# Nanobody contacts with a ParB/Sulfiredoxin domain-containing protein

A surface that mixes carboxylates, glycine-containing loops and scattered hydrophobic side chains poses an awkward chemical problem: a binder must cover the nonpolar patches while compensating the polar groups for the water they lose. Such a site was examined on a ParB/Sulfiredoxin domain-containing protein from Alphaproteobacteria.

Target sequence: MNRQERRKANRGKPKVLATIRREIFTTTNLGDKEVHLDVGRMREWAEKHIEPQKMQIVAEHVKWLVEGGTVTQDRVMGYTINQIPKPILVCEHPEGLGDEIVDGNHTYVAMALSWAQAVQVGLAAPSDTPFVVGYGLTPEQWRPFVVPASQLRKRG

Starting nanobody: DVQLVESGGGLVQPGGSLRLSCAYSGSISSIRFMDWYRQAPGKERELVAGITIGYNGGADSTNYADSVKGRFTISRDSAKNTVYLQMNSLKPEDTAVYYCNAVKVTPLSAEDYWGQGTQVTVSS

Here is the predicted structure of the unmutated complex.
Amino acid sequence: MNRQERRKANRGKPKVLATIRREIFTTTNLGDKEVHLDVGRMREWAEKHIEPQKMQIVAEHVKWLVEGGTVTQDRVMGYTINQIPKPILVCEHPEGLGDEIVDGNHTYVAMALSWAQAVQVGLAAPSDTPFVVGYGLTPEQWRPFVVPASQLRKRG
Amino acid sequence: DVQLVESGGGLVQPGGSLRLSCAYSGSISSIRFMDWYRQAPGKERELVAGITIGYNGGADSTNYADSVKGRFTISRDSAKNTVYLQMNSLKPEDTAVYYCNAVKVTPLSAEDYWGQGTQVTVSS
Repeated sequence: MNRQERRKANRGKPKVLATIRREIFTTTNLGDKEVHLDVGRMREWAEKHIEPQKMQIVAEHVKWLVEGGTVTQDRVMGYTINQIPKPILVCEHPEGLGDEIVDGNHTYVAMALSWAQAVQVGLAAPSDTPFVVGYGLTPEQWRPFVVPASQLRKRG
Repeated sequence: DVQLVESGGGLVQPGGSLRLSCAYSGSISSIRFMDWYRQAPGKERELVAGITIGYNGGADSTNYADSVKGRFTISRDSAKNTVYLQMNSLKPEDTAVYYCNAVKVTPLSAEDYWGQGTQVTVSS
């Protein structure tokens, strides 16, 4: 698949909703039911109210994101080359069952791959652990950004 | 908080077949990898076959040790919360205790869980 075909295949991923003109992330990993999060507003709030922190990258999570199909290596390589990554957004699970990256999965993988390359060429020590910078939001902090399904327009 | 129960081991003649099962239960929502390992007497535990669970219902992917490629098949029935290892064309070298392994993974943590193991003996 050439680069133009991949770009066309990815064109349907913009999260533009006619009822709500914001980026929406949808997940089932923050509770028993599907939730829709306005990650654009969440990021704007986080940038004003909390400090980003170093978060150690878990190698098994990177493996799962790539092998499970959430990210592709080609897209990650293009992302890493072209910009300095923004902090990722991480929402804590209300019952402590595992946090969720709601924005920045490609950044998470890109930082891991850049780290591996740096170690391979001697720019970083193998003993150092790779990290990504992120905002960690508690349930009280991310719940105001939940959007009811009735306010979303689905295109399919 | 994840329980793994292996079954299906036993004694079989060379060239025979066995099907191992691993039933998993408990707090399973973040299990991302299911693997079979084996350990022969006096040897270290080695990976035999693994499944990477697909994101959001996507297709699982599989991998195999070179020594078992073409003879063993790993599969998962998500409705039954069970992983299988179909072992064909068994050789005496396959004699080992076989262990099921599950790995729970989040962006911030990874944790292994192990079953008790099931004995496979390939002998005349």

Every structure and binding effect described here was computed, not measured. Each variant was made from the running best, initially the starting nanobody, which could not be placed reliably on the target.

## CDR3 and the neighbouring loops

A110G, in CDR3, ranked lower than the starting design. Losing the methyl group may have loosened the loop, but neither design had a dependable binding geometry in which to check this.

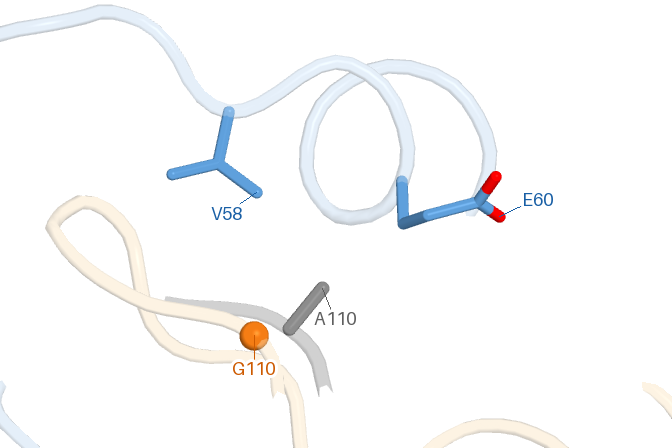
A110G near target Val58 and Glu60, with the old side chain in gray, the new in orange and target residues in blue. Only one of the repeated predictions is pictured each time, with dashes for its possible hydrogen bonds; the text follows the consensus of the predictions, so the two can differ.

V105T+S109D+A110D reduced predicted binding. It made CDR3 more polar and more negative, perhaps a poor match for an acidic site, although the binder's position remained uncertain.

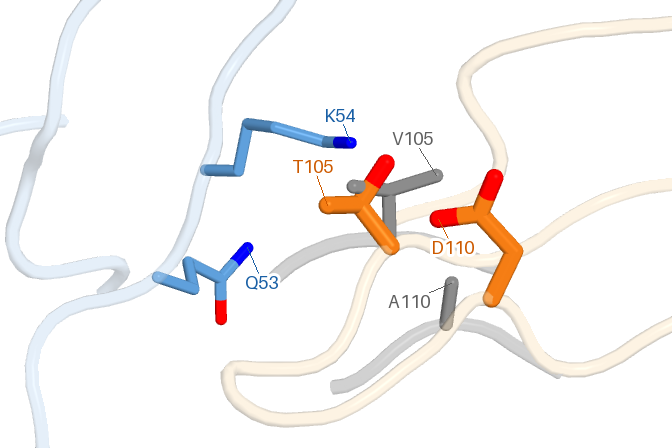
V105T and A110D with target Gln53 and Lys54, the old binder superimposed on the new pose.

V105I+P107L+L108I scored below the start. These CDR3 substitutions added aliphatic bulk and removed the proline's backbone constraint without producing a credible complex.

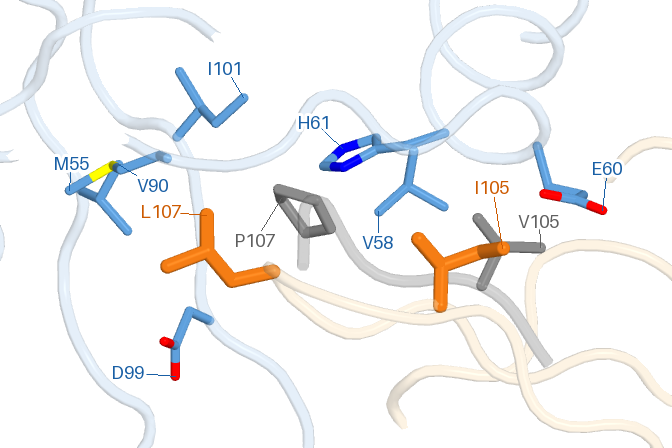
P107L and V105I among target Met55, Glu60, His61, Val90 and Ile101.

R32L+F33G+T52E+P107Y also ranked lower. CDR1 lost a positive charge and an aromatic ring, CDR2 gained a carboxylate, and CDR3 gained a tyrosine. No reliable contacts were available to explain the result.

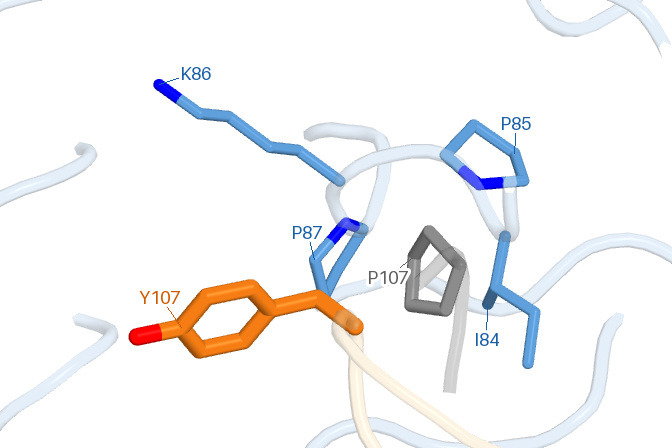
P107Y with target Ile84, Pro85, Lys86 and Pro87, the old binder superimposed on the new pose.

M34V, in CDR1, improved predicted binding and became the running best. The complex could now be modelled with confidence, yet binder Val34 made no persistent contact with the target. This position usually faces the nanobody core, so the shorter, β-branched side chain may have acted indirectly by changing how CDR1 was supported.

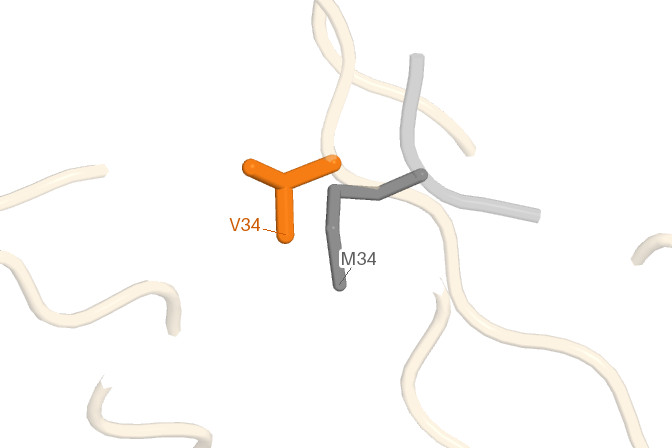
M34V, with no target residue close enough to be drawn.

## The target helix and its flanking loops

G54F, in CDR2, scored below the running best. Binder Gly54 had grazed target Gly68, and with phenylalanine the binding geometry became uncertain. The ring may have lacked room, or the loop may have needed a backbone conformation that favors glycine.

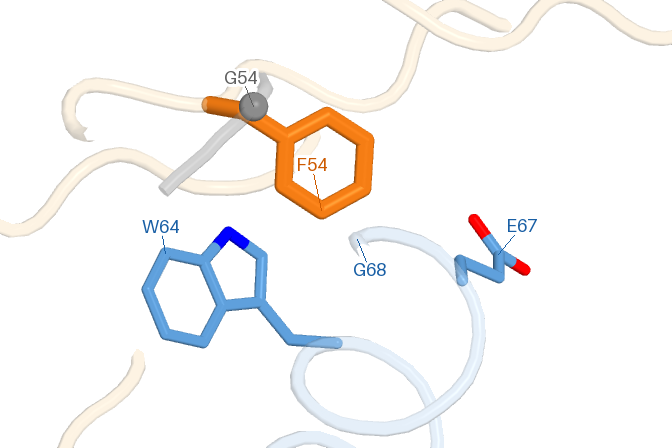
G54F beside target Trp64, Glu67 and Gly68.

K104V+T106H+L108V+A110H greatly reduced predicted binding. In CDR3, Thr106, Leu108 and Ala110 had rested against target Gly98, Asp99 and Glu60, respectively, while Lys104 had no consistent partner. The variant could not be placed reliably. Crowding by the histidines was plausible, but their effect was not isolated.

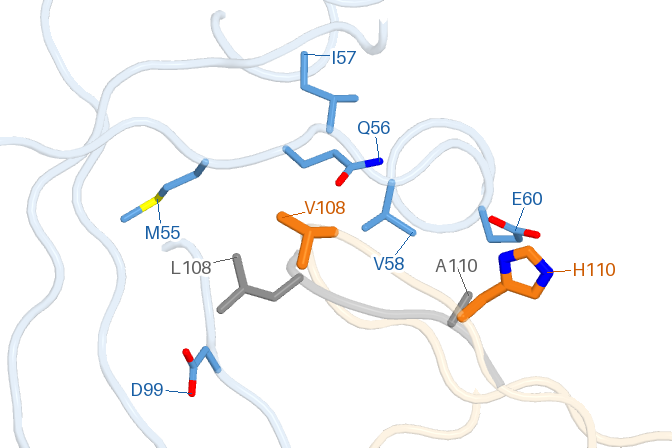
A110H and L108V near target Met55, Val58, Glu60 and Asp99, the variant superimposed on the earlier design's pose.

Y55R, in CDR2, left predicted binding essentially unchanged and was not retained. Binder Tyr55 had lain against target Trp64 and hydrogen-bonded to Glu100 and, backbone to backbone, to Gly68. Arginine contacted target Trp64 and Thr70 and formed a salt bridge with Glu100. Elsewhere, binder Ser30 gained a hydrogen bond to the backbone of target Leu97, and binder Leu108 reached target Met55. The new interactions apparently only made up for what tyrosine had provided.

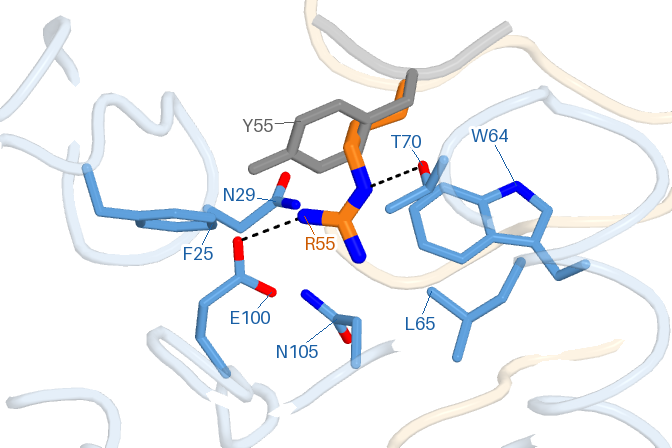
Y55R among target Phe25, Trp64, Thr70 and Glu100.

S29T+R32L+I53Y+T106N, spanning all the CDRs, ranked far lower. Binder Arg32 had hydrogen-bonded to target Asn29 and leaned on target Trp64, to which the backbone of binder Ile53 was hydrogen-bonded. Binder Ser29 had brushed target Leu97, and binder Thr106 had met target Gly98. No trustworthy pose remained, possibly because the contacts around the tryptophan were disturbed.

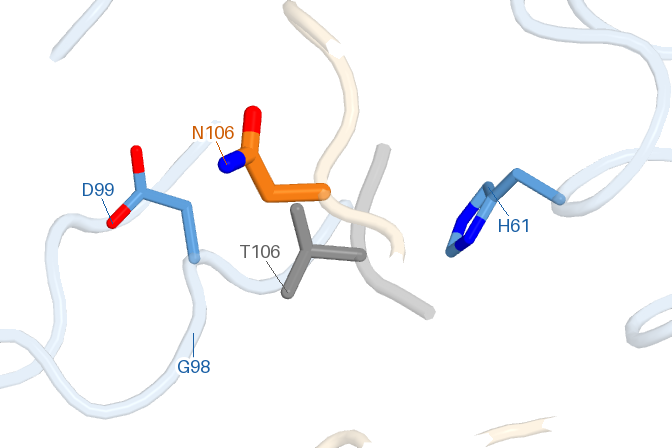
T106N near target His61, Gly98 and Asp99.

S29N+R32K+Y55R+V105T ranked higher and was carried forward. In CDR1, Asn29 settled more closely against target Leu97, while Lys32 kept the contact with target Trp64 but lost the hydrogen bond to target Asn29. Binder Arg55 again paired with target Glu100 and lay against Phe25, Trp64 and Thr70. Binder Thr105 preserved valine's contacts with target Glu60 and His61 and added a hydrogen bond to the His61 backbone, as its similar shape and extra hydroxyl would allow.

The additional contacts of binder Ser30 and Leu108 reappeared, and binder Phe33 lost contact with target Glu60. Since Y55R alone had been neutral, the gain probably required one or more of its companions.

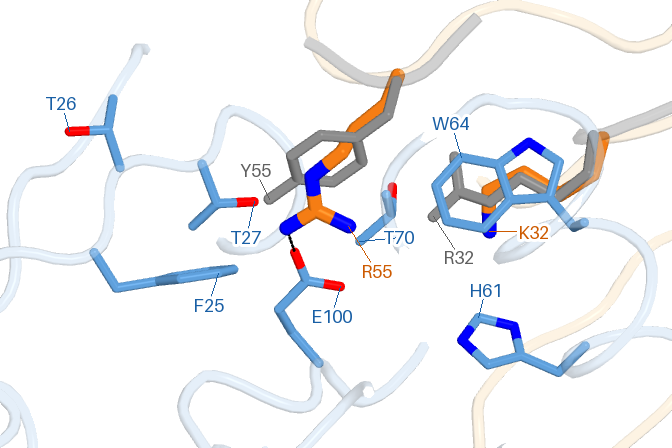
Y55R and R32K with target Phe25, His61, Trp64, Thr70 and Glu100.

N29R+K32R+I53K+N56Q reduced predicted binding. Binder Arg29 formed a salt bridge with target Asp32, hydrogen-bonded to the Gly31 backbone and contacted His93 and Leu97. Binder Arg32 recovered the bond to target Asn29, binder Lys53 kept the backbone bond to target Trp64, and binder Thr105 gained a bond to target His61.

Against these gains, binder Asn56 had fitted against target Thr27 and Thr28, hydrogen-bonding to Thr28 and to the backbones of Thr26 and Thr28. The longer glutamine kept only the Thr26 bond. That loss may have outweighed the new contacts, although the substitutions were not tested separately.

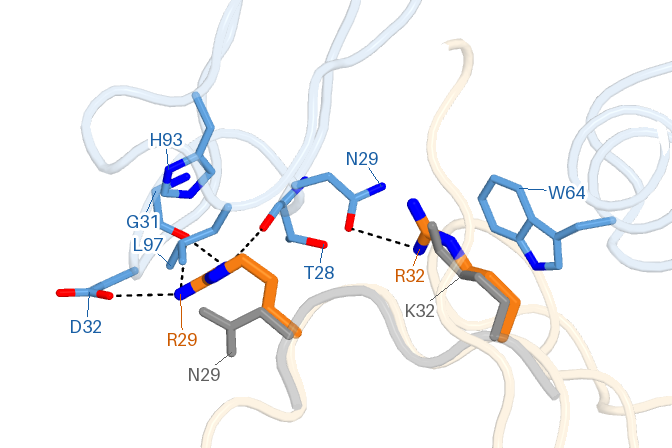
N29R and K32R with target Asn29, Gly31, Asp32, Trp64, His93 and Leu97.

S27R+F33I+T105M+A110S scored far below the running best. Binder Phe33 had covered target Lys63 and Trp64, binder Thr105 and Ala110 had adjoined target Glu60, and binder Ser27 had skimmed target Leu97. The variant's placement was uncertain. Methionine lacks the hydroxyl that presumably bonded to target His61, and isoleucine may have fitted the helix poorly.

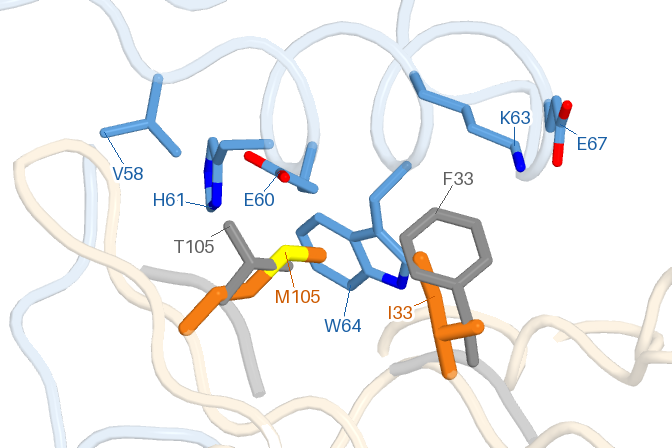
T105M and F33I beside target Glu60, His61, Lys63 and Trp64.

With F33L+G58K+T106G, predicted binding improved, giving a new running best. Binder Leu33 lay against target Glu60 and Lys63, giving up Trp64, which binder Thr52 now contacted. In CDR2, where Gly58 had lacked a stable partner, Lys58 met target Gly69 and hydrogen-bonded to its backbone. Binder Gly106 exchanged threonine's contact with target Gly98 for glancing contacts with Val58, His61 and Asp99.

Binder Asn29 and Arg55 lost their packing against target Leu97 and Phe25, respectively, and binder Asn56 lost its bond to target Thr26. A better fit along the helix may have compensated, but no single substitution could be credited.

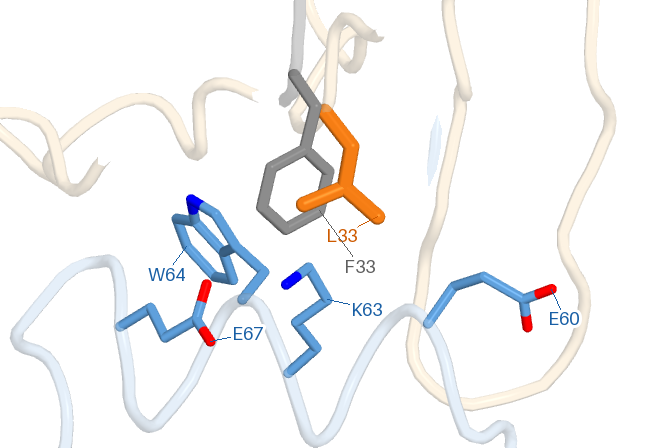
F33L beside target Glu60, Lys63, Trp64 and Glu67.

## The target's Leu97–Ile101 segment and the wider interface

S30N, in CDR1, ranked about level with the running best, and serine was kept. Both residues hydrogen-bonded to the backbone of target Leu97, suggesting that either small polar residue could serve.

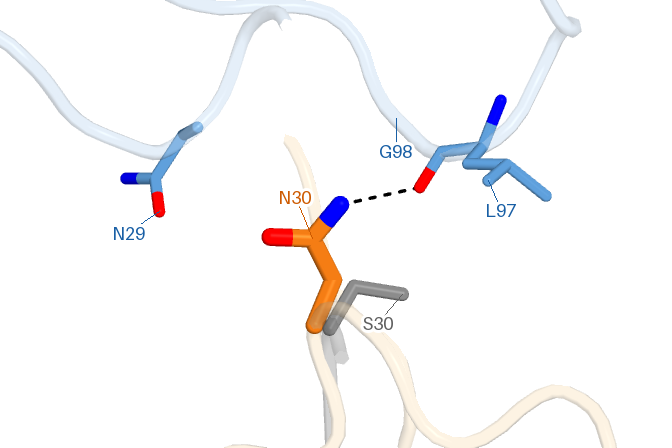
S30N near target Asn29, Leu97 and Gly98.

P107A, in CDR3, scored above the running best and was adopted. Proline had contacted target His61, Asp99, Ile101 and Tyr108. Alanine sat against target Val90 and Ile101, kept a backbone hydrogen bond to Tyr108 and added a backbone-to-backbone bond with Asp99. Binder Leu108 also gained contact with target Asp99. Unlike proline, alanine has a backbone NH to donate, a likely source of the improvement.

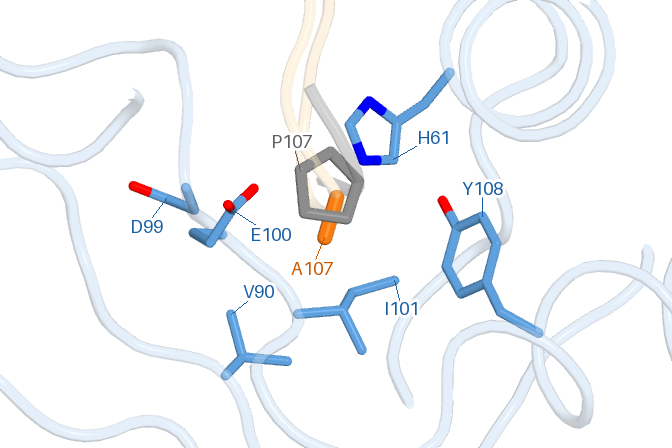
P107A among target His61, Val90, Asp99, Ile101 and Tyr108.

L33I+N56T+L108A+A110S ranked far lower. The binder shifted: its residues 33 and 110 left the target helix, with Ile33 meeting target Pro144 and Ser110 lightly touching target Arg143 and Val146. Binder Thr56 lacked asparagine's bond to target Thr28, and binder Ala108 lacked leucine's contacts with target Met55, Val90 and Asp99. Hydrogen bonds from CDR2 to target Gly68, Gly69 and Thr70 also disappeared. Weakening several anchors together probably dislodged the pose.

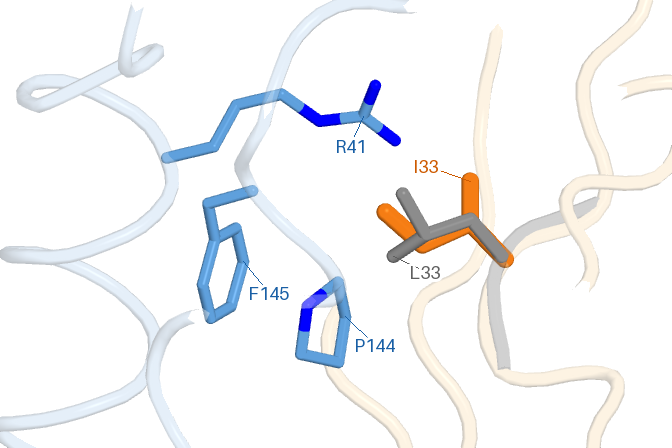
L33I with target Arg41, Pro144 and Phe145, the old binder superimposed on the new pose.

N29G+T52I+K104R+S109L reduced predicted binding. Binder Ile52 kept contact with target Trp64 and Glu67 and reached Lys63, but lost threonine's hydrogen bond to Glu67. Binder Gly29 retained only a light touch on target Leu97, losing those on His93, Glu95 and Gly96. In CDR3, Arg104 lay against target Leu97 as lysine had, while Leu109 grazed target Val58 but no longer Leu97. Removing a hydroxyl beside a carboxylate was a plausible cost, though not an isolated one.

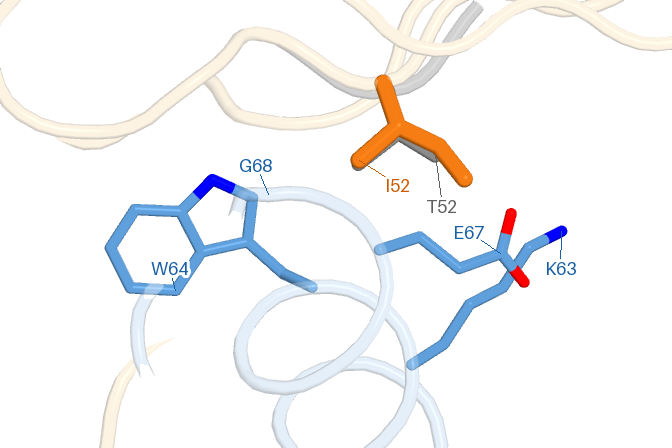
T52I beside target Lys63, Trp64, Glu67 and Gly68.

## The assembled interface

The best design overall carried S29N+R32K+F33L+M34V+Y55R+G58K+V105T+T106G+P107A. It ranked far higher than the start and had a confidently predicted interface.

Final sequence: DVQLVESGGGLVQPGGSLRLSCAYSGSINSIKLVDWYRQAPGKERELVAGITIGRNGKADSTNYADSVKGRFTISRDSAKNTVYLQMNSLKPEDTAVYYCNAVKTGALSAEDYWGQGTQVTVSS

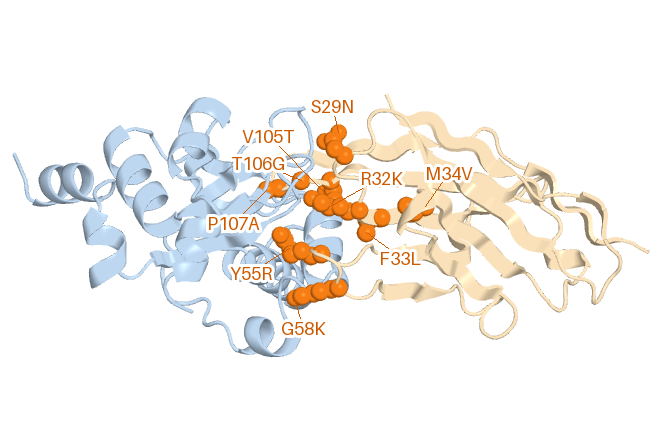
The final complex, with the target in pale blue, the binder in pale orange and side chains that differ from the start as orange spheres.

Along the target helix, the predictions favored packing combined with well-placed polar groups. Binder Lys32, Thr52 and Arg55 surrounded target Trp64, and binder Leu33, Val103 and Ala110 adjoined target Glu60. Threonines at binder positions 52 and 105 hydrogen-bonded to target Glu67 and the His61 backbone. In CDR2, Arg55, Asn56 and Lys58 supplied partners for target Glu100, Thr28 and Gly69, respectively, although tyrosine had served about as well at 55.

In CDR3, the predictions favored a small residue with a free backbone NH at 107, beside a leucine at 108 long enough to reach target Met55 and Val90. Only binder Ala107 and the noncontacting Val34 improved predicted binding as single substitutions.

The clearest things to avoid in the binder were phenylalanine at 54 and, in the starting design, glycine at 110. Combined variants argued more tentatively against isoleucine at 33, bulkier residues at 106, and replacing Thr52, Asn56, Leu108 or Ala110. An added salt bridge did not by itself ensure better predicted binding.